Biochemist: The target is an AraC family transcriptional regulator from Pseudomonadota.

Target sequence: MTQPKLQTFGEVAGARKVIAQSIDYADGTHEIAHVHHRAQLVYATTGIVRATTPFGLWMLTPGHALLIGSQVEHELHMVGQVSMRTLYIDPDALPKDRSECRMIPVDALLRASILGMFDPALDDAGDGADKADKAGVEAADRGTGGSAASGSVRDTLLVPLVLRLVQLACERAPDARLPLPGHARLRRICERLIAQPASNDTLEDWADEVGASARTVARLFRQETGMTFGQWREQLRLADAMSKLSVGHPVARIAQHLGYADVRTFSVMFRRAFGCTPQQFRQRVREPAGSQEWAG

Starting minibinder: MSRLFQILERILPILLAMAGIVDKYAAGTATPADDASFDRLLREARRLVAQLDPSERGSPREVLRDLEDLRRKYQ

Modelled complex:
């Protein structure tokens, strides 16, 4: 029986289609690998969440969420101060899909709807059945047509909206995981690199450990991950840069550490990958939720 | 100032209000005032969605279409 040190809402039985959990994590917090019945939508308004599942690795930034399917084992590492706003979703409320995990873009409406699940104004009336009677009178007093006094605005209106928006985001989502190879020796090497992204390991170094020629390792790596080692390492190093930016490392130090000749070269690469400069990214991920008004 | 946030703060309540009226249609309790309210909210939602950046318009449009389809289904 796996039990993380954190709340286990994923195991809560009951009739609610969506259970919302808000937790703020310190840098370096680690939710160990676990599994539960409810699907989980992991969304962070600040910081970065590194999620590892049997299907791959995802680096969640503000602007994306990870939908983890029912019974999918997952492990979360928090990079920087993370404001996590998790939805635990009854798997029967989601359309069956061939993907067991999916990173989805969180557009402005989905973001507002997810955060609305934590807004007391939307859940006071019917968050608990014991409050519905009193709040139903107040909702009718406000003159809105939606005085379904039997249920809160959150449970009867917002939840279906959130689920629909998640479905729409899934239909548009590309596969954005950093794939991990199935080959055991290659996987252990990848896991080692994930722990030390600045490592200067080469395919030749891996060839000795795998027991094959460098050409064979390169072919196997591409075959099992769908990308070259160079592409894979670049993506990993971008994730490392994001992590360091989220905790306030200077852009110049990050660029130097990752082997770029100067900040401009790093910034061009970073902007191509994320659509914003490293400075803009740092400001966005370090600001509290709800304080960001413009992307820049 | 916060033009984008002001638009978003107005869109979400409108969508929720429209969903509430659809629930009345489904329950058979909708009134002519509810019809008028739905039409007014739909016009306002469309106006606000048009003010969003093109990349932000897709999801609100799909939700609005869903609500219109449900209204027709229950009429």
């Amino acid at each position: 029986m796996t039990q993380p040190k954190l709340q286990t809402f994923g195991e809560v039985a009951g009739a609610r289609k969506v259970i919302a959990q808000s937790i703020d994590y310190a840098d370096g917090t680690h939710e160990i690998a676990h599994v539960h019945h409810r699907a989980q939508l992991v969304y962070a308004t600040t910081g970065i969440v590194r999620a590892t599942t049997p299907f791959g690795l995802w680096m969640l930034t503000p602007g994306h969420a990870l939908l983890i399917g029912s019974q999918v084992e997952h492990e979360l590492h928090m990079v920087g101060q993370v404001s996590m706003r998790t939805l635990y979703i009854d798997p029967d409320a989601l359309p069956k899909d061939r993907s067991e995990c999916r990173m989805i873009p969180v557009d402005a409406l989905l973001r507002a709807s997810i955060l609305g699940m934590f807004d007391p104004a939307l859940d006071d009336a019917g968050d608990g059945a014991d409050k519905a009677d009193k709040a139903g009178v107040e909702a009718a007093d406000r003159g809105t047509g939606g005085s379904a006094a039997s249920g809160s605005v959150r449970d009867t209106l917002l939840v279906p909206l959130v689920l629909r928006l998640v479905q729409l985001a899934c239909e548009r989502a590309p596969d954005a995981r950093l794939p991990l190879p199935g080959h055991a020796r290659l996987r252990r090497i990848c896991e080692r690199l994930i722990a030390q992204p600045a490592s200067n390991d080469t395919l030749e170094d891996w060839a000795d450990e795998v027991g094959a020629s460098a050409r064979t390792v390169a072919r196997l790596f591409r075959q099992e991950t769908g990308m070259t080692f160079g592409q894979w390492r670049e993506q990993l190093r971008l994730a490392d840069a994001m992590s360091k930016l989220s905790v306030g490392h200077p852009v110049a130090r990050i660029a130097q550490h990752l082997g770029y000749a100067d900040v401009r070269t790093f910034s061009v690469m970073f902007r191509r990958a994320f659509g914003c400069t490293p400075q803009q990214f740092r400001q966005r991920v370090r600001e509290p939720a709800g304080s960001q008004e413009w992307a820049g | 100032m916060s033009r984008l946030f002001q638009i978003l703060e107005r869109i979400l309540p409108i969508l929720l209000a429209m969903a509430g009226i659809v629930d009345k249609y489904a329950a058979g309790t909708a009134t002519p005032a509810d019809d008028a309210s739905f039409d007014r909210l739909l016009r306002e939602a469309r106006r606000l969605v048009a003010q969003l950046d093109p990349s932000e318009r897709g999801s609100p449009r799909e939700v609005l279409r869903d609500l219109e389809d449900l209204r027709r289904k229950y009429q």

All structures and binding outcomes here are computed predictions, with nothing measured.

The first trial is V63L, in the binder's helix 3. What happens?

Structural biologist: It is predicted to bind worse, so the starting design remains our reference, the best so far. The valine rests against target L161 and L165, whereas the leucine variant cannot be placed reliably. Both side chains are hydrophobic, so length or branching may be the problem.

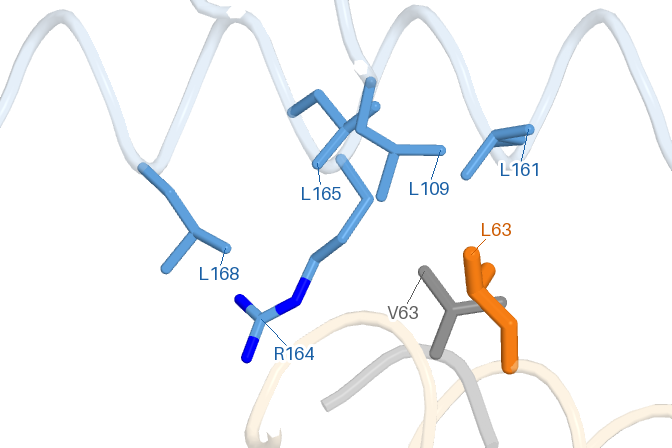
V63L near target L161 and L165, with the old side chain gray, the new one orange and target residues blue. These views use one predicted model apiece and draw its polar contacts as dashes; the text goes by what most predictions agree on, which may be fewer bonds.

Biochemist: What about L4F, early in helix 1?

Structural biologist: That mutation is predicted to impair binding and is dropped. The leucine lies against target W294. Phenylalanine could in principle stack on tryptophan, but this variant has no dependable binding geometry; perhaps the rigid ring fits poorly.

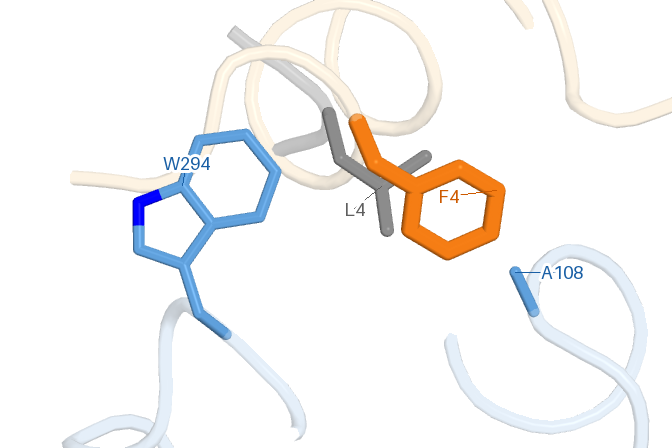
L4F overlaid on the reference pose, near target A108 and W294.

Biochemist: And A19V, further along that helix?

Structural biologist: Predicted binding is about the same, and the reference stands. Alanine only grazes target L157, while valine makes fuller contact as the binder shifts. That added hydrophobic contact brings no evident gain.

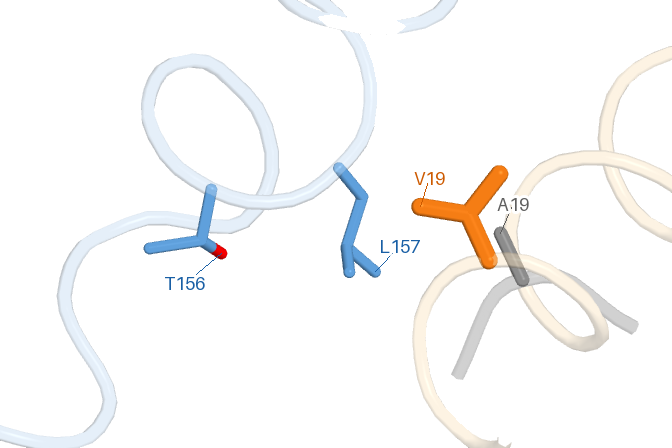
A19V beside target T156 and L157.

Biochemist: How does E62P fare in helix 3?

Structural biologist: It is inferior by the score, so we keep the glutamate, which leans on target L168. With proline, the binder's placement becomes uncertain. Proline lacks the backbone amide hydrogen that helices rely on, and may distort this contact helix.

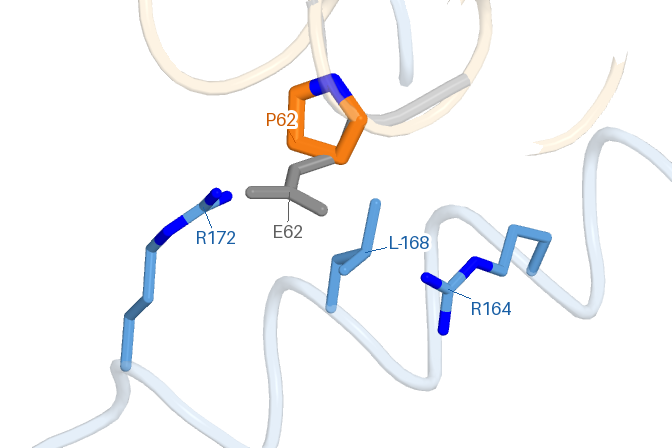
E62P overlaid on the reference pose, near target R164, L168 and R172.

Biochemist: What does S59L do, one turn earlier?

Structural biologist: The variant is predicted to bind more weakly and is set aside. Serine hydrogen-bonds to target D107 and R172. A leucine side chain can make neither bond, which may explain why no convincing complex emerges.

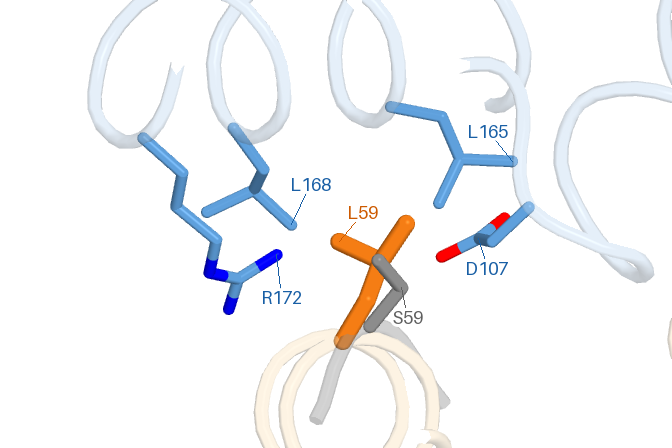
S59L overlaid on the reference pose, near target D107 and R172.

Biochemist: Suppose helix 1 takes L12F, G20Y and K24H together?

Structural biologist: That design is less likely to bind, by the model, and none of it is kept. In the reference, binder L12 meets target A112, binder G20 skims target L157, and binder K24 has no consistent partner. The variant's position is unresolved. Two new rings facing the target could crowd it, but no single mutation can be blamed.

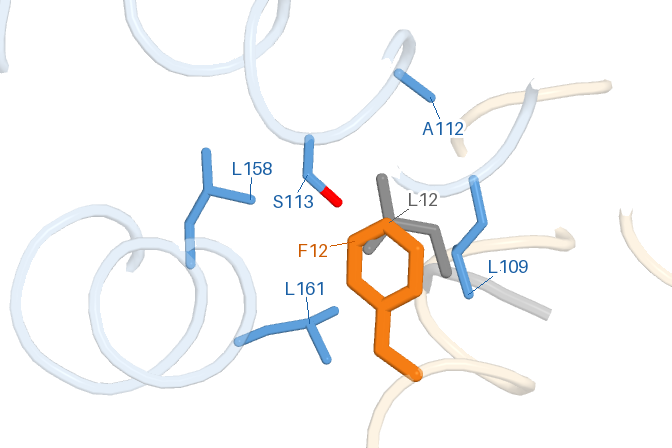
L12F among target L109, A112, S113, L158 and L161.

Biochemist: And M1Y at the N-terminus, with L16I in helix 1 and S59Y in helix 3?

Structural biologist: Together they are predicted to impair binding, so the reference holds. Originally, binder M1 brushes target E293, and binder L16 nestles against target L157 and L158. The variant has no trustworthy arrangement to compare. Losing the serine's hydrogen bonds would fit with S59L, though the other mutations may contribute.

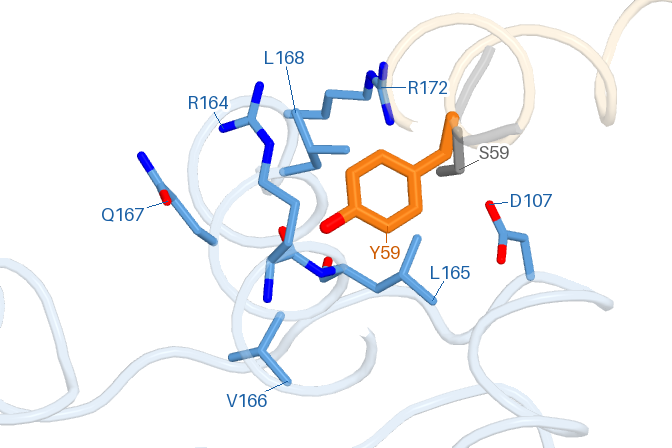
S59Y overlaid on the reference pose, near target D107, L168 and R172.

Biochemist: What comes of L12A and Y25S in helix 1, plus D66A in helix 3?

Structural biologist: They leave predicted binding roughly unchanged and are not adopted. The binder does sit differently. Its residue 12 moves from target A112 to L157 and L161, and its residue 66 trades a salt bridge with target R164 for contact with R172. Binder position 25 has no regular partner either way. Similar scores can thus conceal different interfaces.

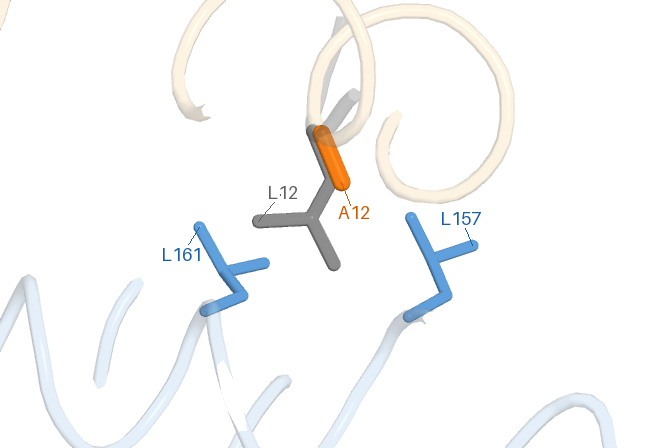
L12A near target L157 and L161, with the old binder overlaid on the new pose.

Biochemist: What about R3P, at the beginning of helix 1?

Structural biologist: It is predicted to bind far better and becomes the reference. The binder shifts, but neither arginine nor proline holds a lasting target contact, so this residue's contacts don't explain the gain. Proline is often comfortable in a helix's first turn and might help define where this one starts.

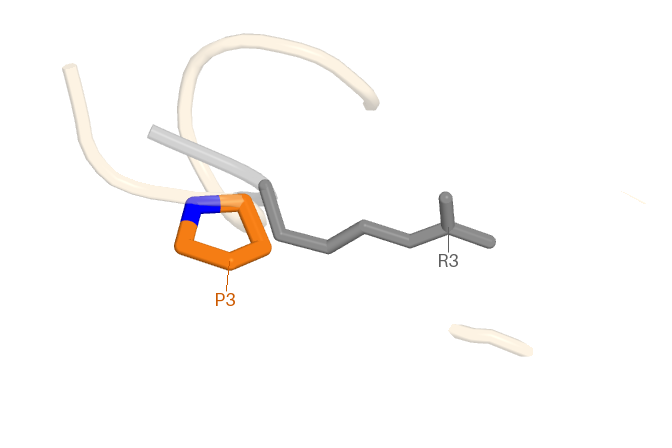
R3P with the old binder overlaid on the new pose, and no target residue near enough to draw.

Biochemist: How does V63L behave on this background?

Structural biologist: It is far inferior by the score, and valine stays. As before, valine fits against target L161 and L165, while leucine leaves the docking uncertain. The repeat suggests that this hydrophobic patch is selective about shape.

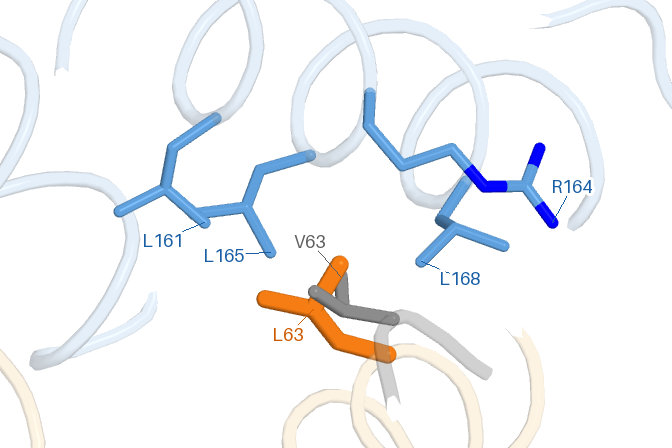
V63L beside target L161, R164, L165 and L168.

Biochemist: And the trial of D23R, late in helix 1?

Structural biologist: This variant is predicted to bind more tightly and takes over as the reference. Aspartate contacts target F9 and hydrogen-bonds to the backbone of target G10. With arginine, the binder shifts and the side chain lies along target T156 and L157. Its long aliphatic stem may suit that surface; no salt bridge appears.

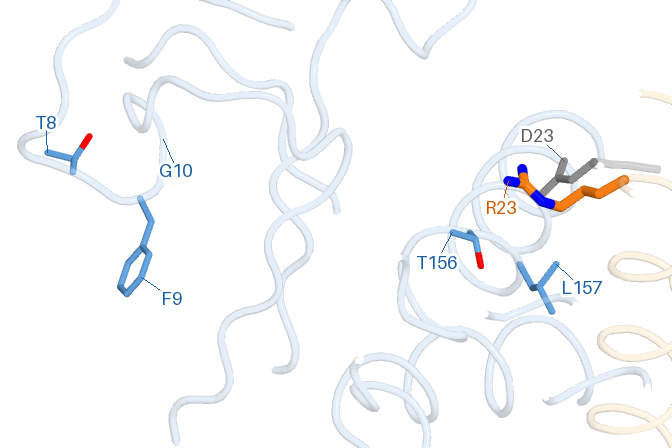
D23R with target F9, G10, T156 and L157.

Biochemist: What does L4P do, next to the binder's P3?

Structural biologist: It is about level by the score, so leucine remains. In this reference, binder L4 no longer engages the target consistently, and neither does proline, although the binder moves. Sitting so early in the helix may make the mutation tolerable.

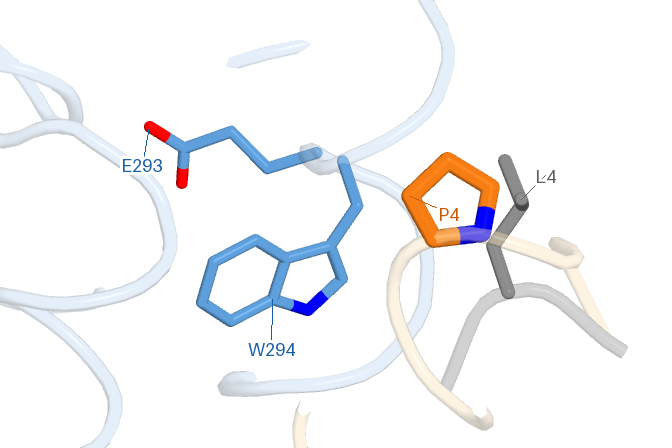
L4P with target E293 and W294.

Biochemist: How about D53L, in the loop before helix 3?

Structural biologist: It is predicted to bind much more weakly and is discarded. The aspartate has no persistent target partner, yet the leucine variant lacks a credible placement. Contacts don't account for that. Aspartate often stabilizes turns, so it may help position helix 3.

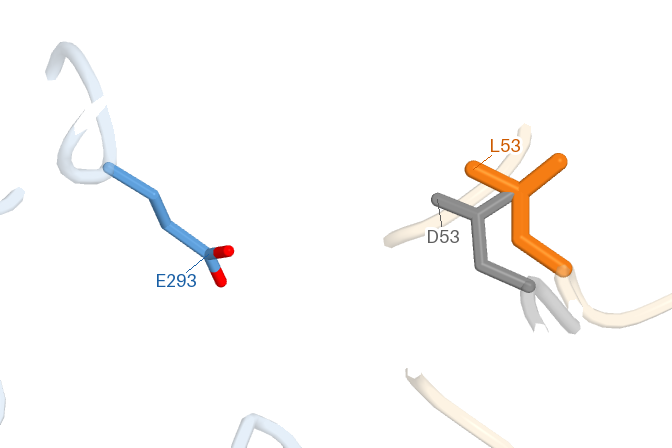
D53L with target E293.

Biochemist: And L12W and A17L in helix 1, with R40L in helix 2?

Structural biologist: By the model, that combination is far less likely to bind, leaving the reference unchanged. Of the original residues, only binder L12 steadily touches the target, at A112, and the variant finds no reliable fit. Tryptophan may be too bulky there, but the other mutations could also disturb the binder's fold.

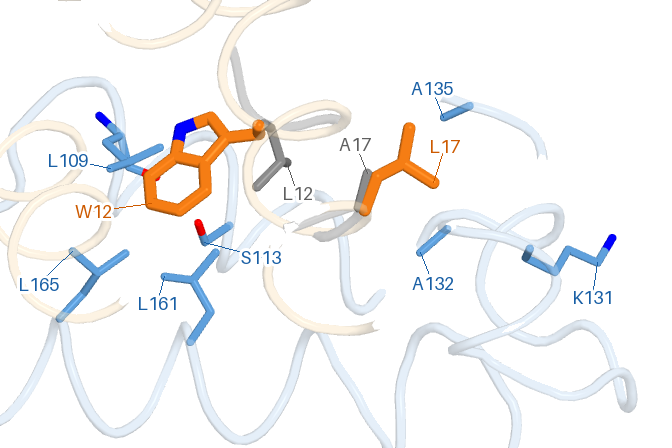
L12W and A17L overlaid on the reference pose, with target L109, S113, L161 and L165.

Biochemist: What happens with L4D, F5E and L8A, all in helix 1?

Structural biologist: The set is predicted to improve binding and is carried forward. Binder position 4, previously unengaged, now brushes target A108. Position 5 leaves target W294 to lie against R111, where the glutamate forms a salt bridge. Position 8 keeps target A108 but gives up L109.

As the binder shifts, its L12 gains target S113, its L15 gains target L161, and its E56 rests against target D107 instead of A108. Charge pairing and a smaller residue at position 8 may seat the helix better, but this trial cannot separate their contributions.

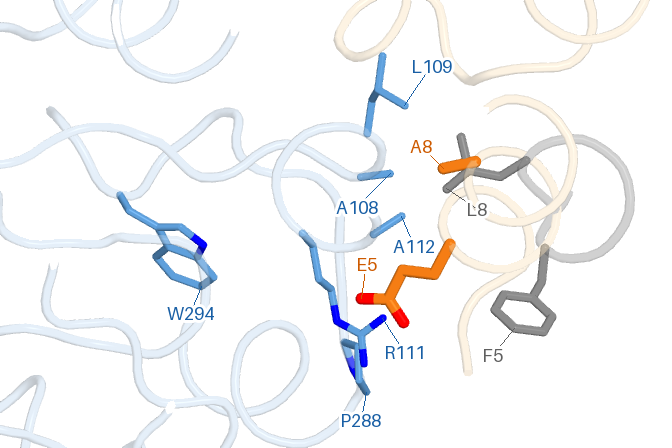
L8A and F5E with target A108, L109, R111 and W294.

Biochemist: Which design ranks highest overall?

Structural biologist: The one carrying R3P, L4D, F5E, L8A and D23R. It is far superior to the start by the score, and its interface is predicted with confidence.

Final sequence: MSPDEQIAERILPILLAMAGIVRKYAAGTATPADDASFDRLLREARRLVAQLDPSERGSPREVLRDLEDLRRKYQ

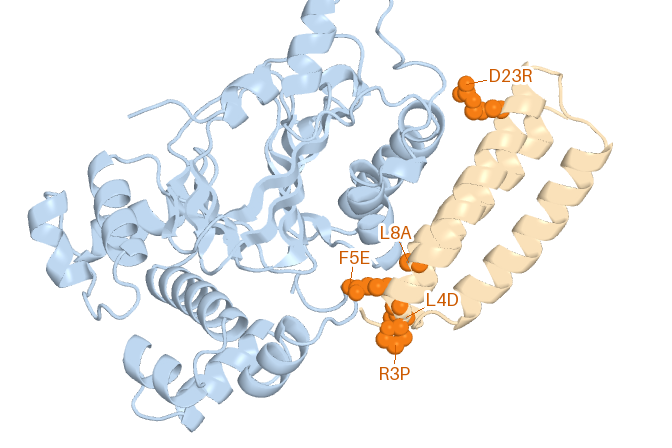
The final complex, with the target pale blue, the binder pale orange and side chains that differ from the start as orange spheres.

Biochemist: So what does this target want from a binder?

Structural biologist: The predictions favor moderately sized hydrophobic side chains on helices 1 and 3, set against the target's leucine-rich helices. Binder L12 covers target A112 and S113, binder L15 and P60 share target L109, and binder L16 reaches target L122, L157 and L158. Binder V63 fits target L161 and L165.

Around that core, they favor matched polar partners: binder E5 with target R111, binder S59 with target D107, and binder D66 with target R164, although a differently docked variant does without that last pair. Binder E56 hydrogen-bonds to the target's A108 backbone despite the like charge of D107 nearby. The binder's long R23 and E62 side chains lie against target L157 and L168, respectively.

They also favor the binder's P3 and D53, neither a steady contact, and its small A8, at least alongside D4 and E5. They disfavor leucine at binder positions 53, 59 and 63, phenylalanine at 4 and proline at 62. Aromatics at 12 look risky too, though they appear only in combination with other mutations.